# Side-chain swaps in a nanobody against a DUF5667 protein

The target was a DUF5667 domain-containing protein from an Acidobacteriota bacterium, and the sequence used may represent just one domain.

Target sequence: MKRLLLIPLLCSVSFGAPADKKDSPEQQSAARIEELKQKVARDSEKDLCIDSAELVRELVEEFDFRMSATKLEAAQQALTDIGTYADKARDGAKNTHHKLKQAELTLHKASRRLADIAQSSAVENRAAIMAIVKRIEAADDEVLNQLFKH

Starting nanobody: QVQLVESGGGLVQAGGSLRLACIASGRTSNIVIIAWFRQAPGKEREFVAAIKWKTGITYYGESVKGRFTISRDNAKNTVYLQMNRLKPEDTAVYFCAAKVDTPDDDDGGPYFRFWGQGTQVTVSS

Co-folded model of the target and the binder:
């Protein structure tokens, strides 16, 4: 019984209406995050790096929003996800030359942005946030390594 | 916003050494990467080496790896290219270039936005 096959088609079509109407910024961001996660899950070697890098950028803003709204469990999940998709971008970079300049720019800005968020955060949260910043930086460095191989 | 000036080029015998300098001025706090490129007559511009401005992580083109060393002196806003065991095929105009952090809507521009005028390196056999 595979009635759930319609759910993937609905996700790939993005719910029929843009999430920009009456939805809150929180709901629009969550929908966009889920869409990007599905895209990354389907990615070939060519697109894994750039799509993971874009997801990292979106998750950094999701993290900031949840921290600002004092939604700490959701913020922690977003922070964990940043690390996961930074690692996917790093691994994906090793298998492609596609859009490496764009991925580098995206990852660099995301690492800078998250580091700024860490500095404005409560002292007890900074180490956890900076640990994820280092994973984005490691991904950026791998993209640079592949970008300059030629 | 960022100005780059190369120096240290010249004529050298094969097997010799030269040290190029790239001096940065202007809004140098925005610099992310300094890179060296070279272009021989009638050829495409070729990546030589790069260094991350703040961390010192380095990258090398395959044709120069093991012979060339890129380094920085942040106090002088200068990046050096030490070129050892030079070959006639290293003959080119050498350019330094900077990748900078830019505000939001400048991401559409070239990856290396600022370039020096170049310095000639000639390696005779």
């Amino acid at each position: 019984m595979k009635r759930l096959l319609l759910i993937p088609l609905l996700c790939s079509v993005s719910f029929g209406a843009p999430a920009d109407k009456k939805d809150s910024p929180e709901q629009q961001s969550a929908a966009r995050i889920e869409e990007l996660k599905q895209k990354v899950a389907r990615d070939s070697e060519k697109d894994l790096c750039i799509d993971s890098a874009e997801l990292v950028r979106e998750l950094v803003e999701e993290f900031d929003f949840r921290m600002s709204a004092t939604k700490l469990e959701a913020a922690q999940q977003a922070l964990t996800d940043i690390g996961t998709y930074a690692d996917k971008a790093r691994d994906g970079a090793k298998n492609t030359h596609h859009k490496l300049k764009q991925a580098e720019l995206t990852l660099h800005k995301a690492s800078r942005r998250l580091a700024d968020i860490a500095q404005s955060s409560a002292v007890e949260n900074r180490a956890a946030i900076m640990a994820i910043v280092k994973r984005i930086e490691a991904a950026d460095d791998e993209v640079l390594n592949q970008l300059f191989k030629h | 916003q960022v100005q780059l000036v190369e120096s240290g080029g010249g004529l050298v015998q094969a097997g010799g050494s030269l040290r190029l300098a790239c001096i940065a001025s202007g809004r140098t706090s925005n610099i992310v990467i300094i890179a060296w490129f070279r272009q021989a007559p009638g050829k495409e511009r070729e990546f030589v080496a790069a260094i991350k401005w703040k961390t010192g992580i380095t990258y090398y083109g395959e044709s120069v790896k093991g012979r060339f060393t890129i380094s920085r002196d942040n106090a002088k806003n200068t990046v050096y290219l030490q070129m050892n065991r030079l070959k006639p095929e290293d003959t080119a105009v050498y350019f330094c270039a900077a990748k900078v952090d830019t505000p939001d809507d400048d991401d559409g521009g070239p990856y290396f936005r600022f370039w020096g005028q170049g310095t000639q390196v000639t390696v005779s056999s």

Residues were numbered sequentially along each chain, without an antibody numbering scheme. All structures and binding effects were model predictions, and experiments might show otherwise.

The site was mostly helical. One stretch, target Lys101 to Arg112, was rich in charges and faced the nanobody's CDR3. Another, from target Asp140 to the loop residue Phe148, offered two acids and a hydrophobic patch. Each variant was built from the best design so far, called the parent, and swaps always refer to the nanobody.

## The hydrophobic patch and CDR3

When tyrosine 59 to phenylalanine and phenylalanine 112 to tyrosine were introduced, the predicted complex was far weaker. In the parent, Tyr59 of CDR2 lay against target Leu144, Asn145 and Phe148, and Phe112 of CDR3 also met target Phe148. The variant could not be placed reliably, leaving it unclear whether removing one hydroxyl or adding the other mattered.

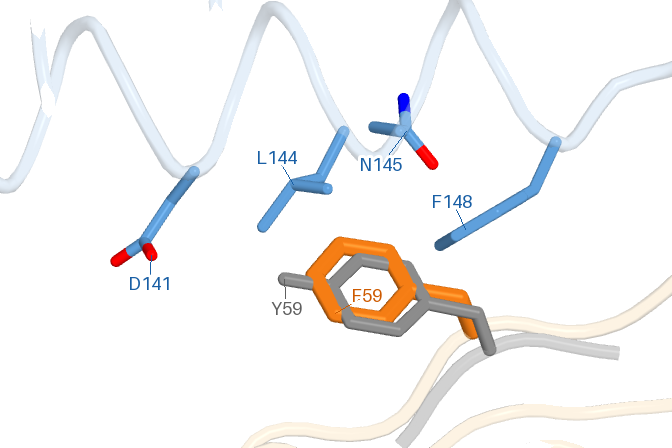
Tyrosine 59 to phenylalanine near target Leu144, Asn145 and Phe148, with the old side chain gray, the new one orange and target residues blue. Only one of the repeated predictions is pictured each time, with dashes for its possible hydrogen bonds; a bond that most other predictions lack is treated as absent in the text.

Tyrosine 59 to phenylalanine, now paired with proline 110 to aspartate, seemed to help predicted binding. Phe59 kept the tyrosine's three partners, so the hydroxyl looked dispensable. Position 110 in CDR3 made no lasting contact before or after, and the contacts did not explain the gain. This variant became the parent.

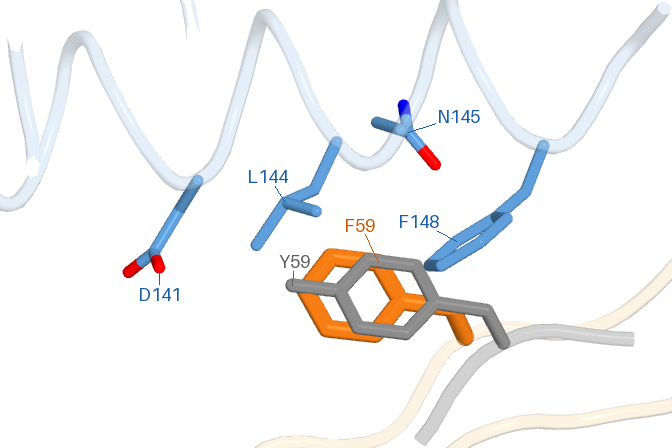
Tyrosine 59 to phenylalanine beside target Asp141, Leu144, Asn145 and Phe148.

The model placed aspartate 104 to glutamate with tyrosine 111 to isoleucine about level with the parent, which was retained. In CDR3, Asp104 had only grazed target Lys109, and Glu104 made no stable contact. Tyr111 had touched target Lys101, Glu104, Leu105 and Leu147, hydrogen bonding to the glutamate, whereas isoleucine reached only Lys101. The nanobody's Lys52 also lost target Asp140 and Leu144. Why these losses cost so little was unclear.

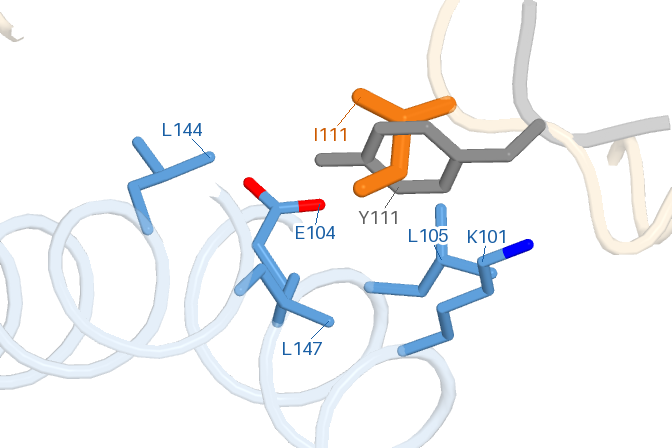
Tyrosine 111 to isoleucine among target Lys101, Glu104, Leu105 and Leu147.

Relative to the parent, aspartate 107 to tyrosine with phenylalanine 112 to tyrosine made a much poorer predicted binder, with no dependable pose. The first swap removed a CDR3 salt bridge to target Lys109. The second again added a hydroxyl to a ring that had met target Phe148.

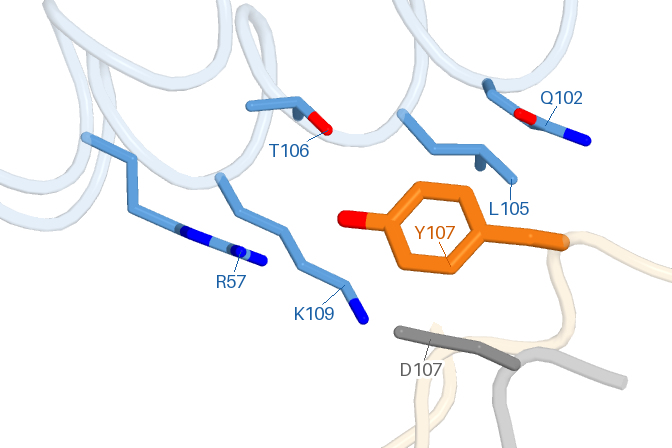
Aspartate 107 to tyrosine, overlaid on the parent's pose near target Gln102, Leu105 and Lys109.

With proline 103 to glutamate and phenylalanine 112 to aspartate in place, the nanobody was predicted to fall far short of the parent, and its position was uncertain. Pro103 in CDR3 had merely brushed target Lys109. Replacing the ring beside target Phe148 with a small, charged group was the likelier problem, though neither swap was tested alone.

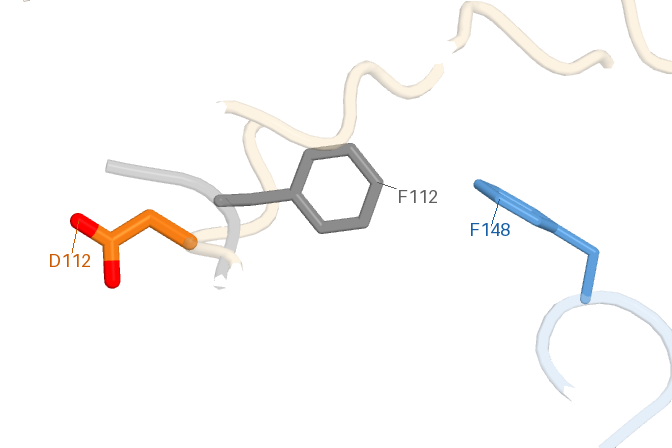
Phenylalanine 112 to aspartate beside target Phe148.

## CDR2 and the contacts with target His108 and Lys109

Phenylalanine 59 to glutamine with aspartate 101 to tyrosine sharply decreased predicted affinity, and no convincing complex emerged. Glutamine put a polar amide where a ring had covered the hydrophobic patch. In CDR3, Asp101 had hydrogen bonded to target His108 and formed a salt bridge with target Arg112, which neutral tyrosine could not replace. Either loss could have been responsible.

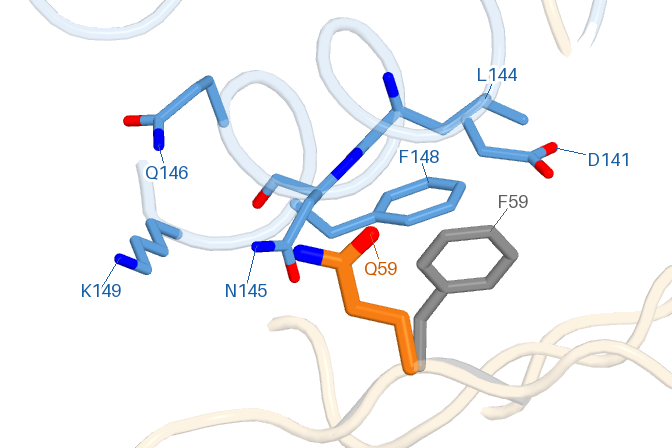
Phenylalanine 59 to glutamine, overlaid on the parent's pose near target Leu144, Asn145 and Phe148.

When valine 32 to alanine and proline 103 to lysine were introduced, the modelled complex was about as tight as before. Val32 in CDR1 had rested on target His108, which the shorter alanine scarcely reached. Lys103 lost proline's faint contact with target Lys109. Both contacts appeared peripheral, and neither swap was kept.

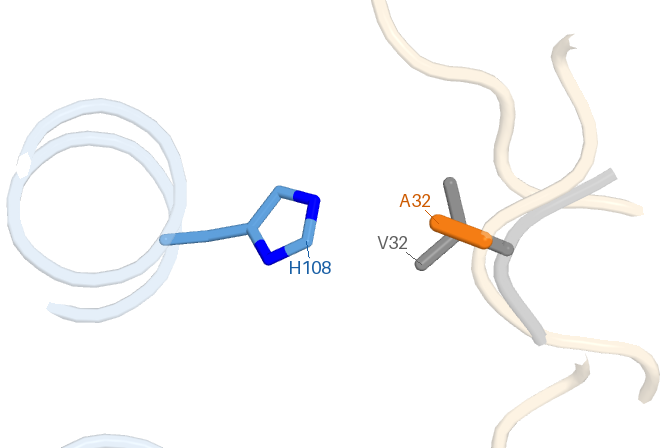
Valine 32 to alanine beside target His108.

Aspartate 107 to tyrosine on its own seemed to matter little for predicted binding and was not carried forward. The salt bridge to target Lys109 gave way to packing against target Gln102, perhaps an even trade. This pointed to Tyr112 as the trouble when the two had been combined.

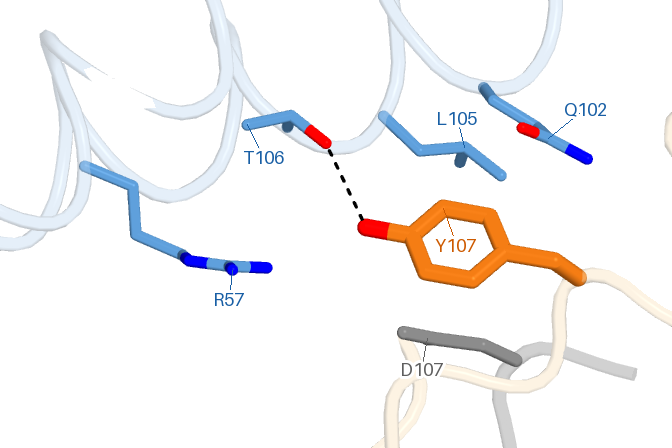
Aspartate 107 to tyrosine near target Gln102 and Leu105, with the parent overlaid on the variant's pose.

Phenylalanine 59 to leucine alone was computed to rank far below the parent, and it gave no trustworthy pose. Leucine is hydrophobic too, but smaller and branched. The surface formed by target Leu144, Asn145 and Phe148 apparently needed the breadth of a flat ring.

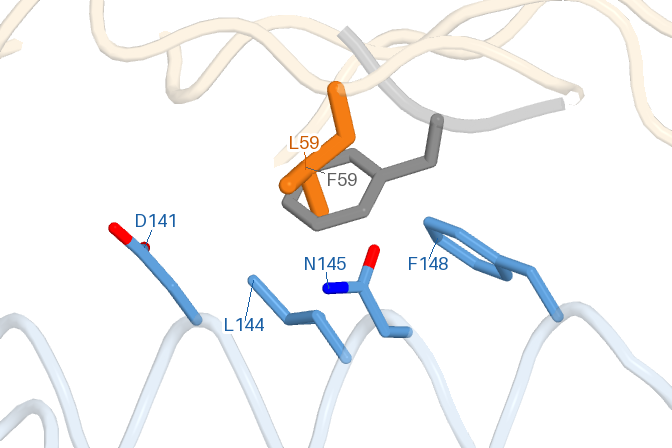
Phenylalanine 59 to leucine near target Leu144, Asn145 and Phe148.

## The helix face around target Leu105

Relative to the parent, glycine 108 to proline made a better predicted binder. This CDR3 glycine had no persistent partner, but proline settled against target Lys101, Gln102 and Leu105. Target Lys109 also gained a backbone hydrogen bond with the nanobody's Thr102 and a salt bridge with its Asp106. Proline restricts the backbone, so it may have held the loop in a suitable shape while adding nonpolar surface. This variant became the parent.

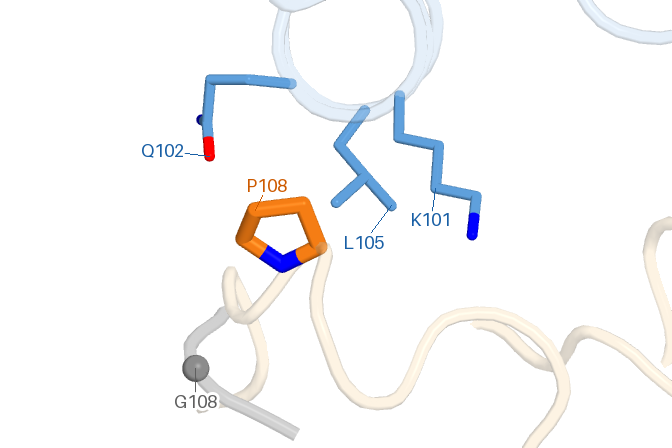
Glycine 108 to proline near target Lys101, Gln102 and Leu105, with the preceding design overlaid on the variant's pose.

With alanine 50 to methionine and lysine 99 to arginine in place, the nanobody was expected to outbind the parent. In CDR2, Ala50 had touched target Phe148, and the longer methionine reached Leu144 as well. In CDR3, Arg99 preserved the salt bridge to target Glu104 and added packing on Leu105. The nanobody's Phe59 traded target Phe148 for Asp141, while framework Phe37 picked up Phe148. Fuller packing plausibly helped, though the credit could not be divided. Both swaps entered the parent.

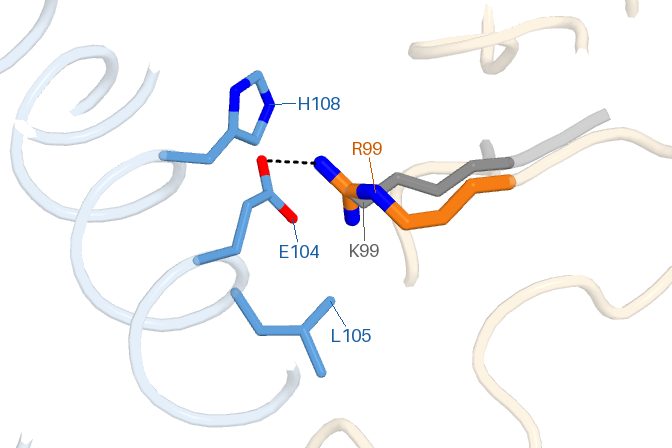
Lysine 99 to arginine near target Glu104, Leu105 and His108.

Valine 32 to isoleucine decreased predicted affinity and was dropped. Isoleucine still lay against target His108, but the nanobody's Asp101 lost its hydrogen bond to that histidine, and Arg99 lost target Leu105. Since alanine had been tolerated earlier, extra bulk here may have crowded the neighbouring contacts.

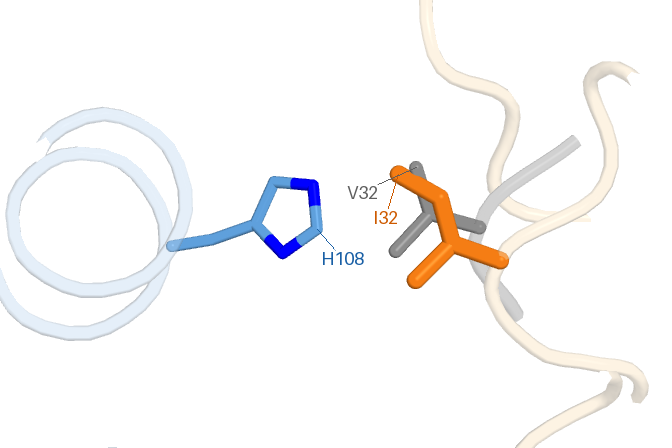
Valine 32 to isoleucine beside target His108.

## Both sides of the site

When phenylalanine 59 to leucine and proline 108 to arginine were introduced, the modelled complex was much weaker. Leu59 kept target Leu144 and Asn145 but lost Asp141, and Arg108 held none of proline's contacts. The nanobody's Phe37 also left target Phe148, and its Asp106 lost the salt bridge to target Lys109. Leucine had already fared badly alone, so arginine's share was uncertain.

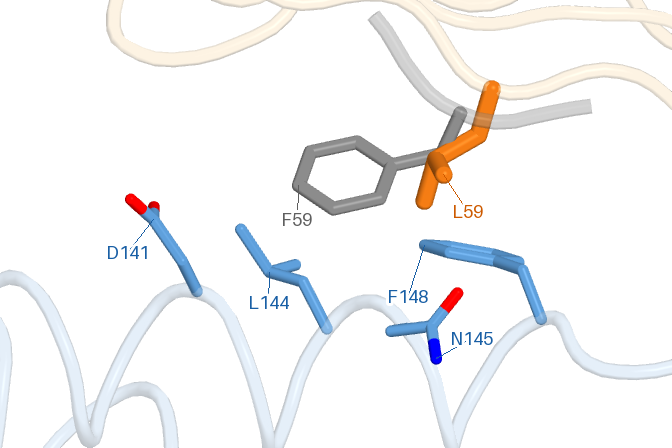
Phenylalanine 59 to leucine beside target Asp141, Leu144 and Asn145.

Isoleucine 33 to arginine with tyrosine 111 to arginine seemed to hurt predicted binding badly, leaving no credible pose. Ile33 in CDR1 had packed against target Leu144, while Tyr111 had spanned target Lys101, Glu104, Leu105 and Leu147. Both swaps put charge against leucines, a likely mismatch, but their effects were not separated.

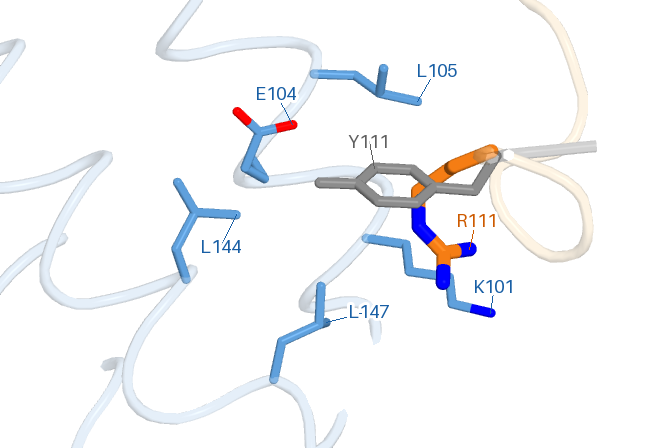
Tyrosine 111 to arginine, overlaid on the parent's pose near target Lys101, Glu104, Leu105 and Leu147.

The model ranked arginine 99 to glutamate with proline 108 to glycine far below the parent and could not position the variant confidently. Glu99 replaced the positive partner of target Glu104 with a like charge, and glycine gave up proline's packing. Earlier designs had docked with Gly108, suggesting that charge repulsion contributed.

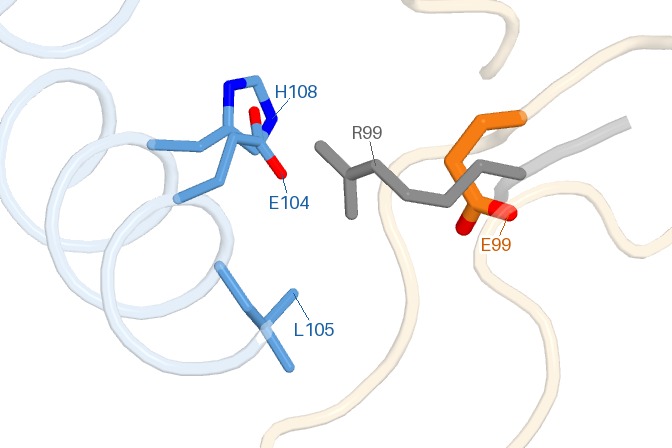
Arginine 99 to glutamate near target Glu104, Leu105 and His108.

Relative to the parent, phenylalanine 59 to isoleucine with threonine 102 to tyrosine made a poorer predicted binder. Ile59 retained target Leu144 and Asn145 but not Asp141. Tyr102 kept the backbone hydrogen bond to target Lys109, and the nanobody's Pro103 added another. However, its Phe37, Met50 and Asp106 lost target Phe148, Leu144 and Leu105, respectively. The result fitted a preference for a ring at 59, without isolating it.

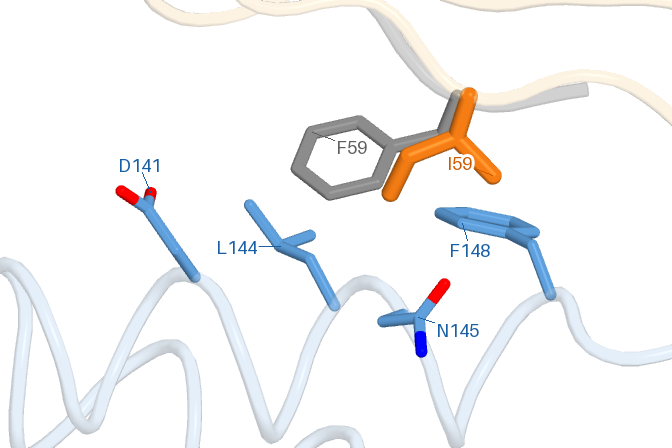
Phenylalanine 59 to isoleucine near target Asp141, Leu144 and Asn145.

## The resulting interface

The best design carried alanine 50 to methionine, tyrosine 59 to phenylalanine, lysine 99 to arginine, glycine 108 to proline and proline 110 to aspartate. Its predicted binding was far better than the starting nanobody's, and its interface was modelled with confidence.

Final nanobody: QVQLVESGGGLVQAGGSLRLACIASGRTSNIVIIAWFRQAPGKEREFVAMIKWKTGITFYGESVKGRFTISRDNAKNTVYLQMNRLKPEDTAVYFCAARVDTPDDDDPGDYFRFWGQGTQVTVSS

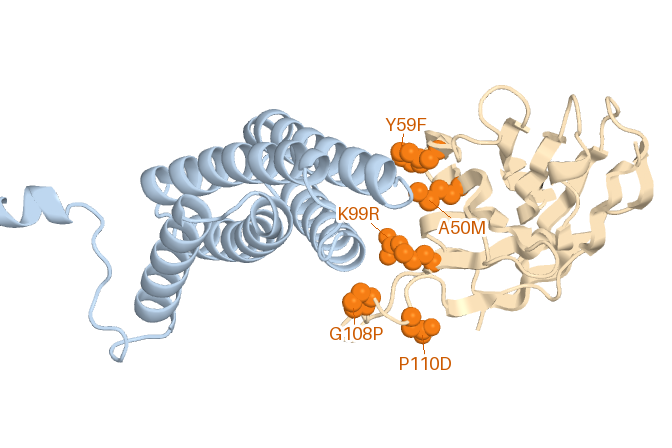
The whole final complex, with the target pale blue, the nanobody pale orange and side chains that differ from the start as orange spheres.

The predictions favored nonpolar cover for target Leu144 and Phe148, supplied by the nanobody's Ile33, Phe37, Phe47, Met50, Phe59 and Phe112, with Lys52 pairing with target Asp140 and Asp141. Along the other stretch, they favored a positive side chain at nanobody position 99 for target Glu104 and proline at 108 against target Leu105. The nanobody's Asp101 hydrogen bonded to target His108, while Thr102 and Asp106 held target Lys109. Its Tyr111 made broad contact, although a variant with isoleucine there held level.

The predictions argued against losing the ring at nanobody position 59, adding polarity at 112 or enlarging 32. Less certainly, because they came only in pairs, they disfavored an acid at 99 and arginine at 33, 108 or 111.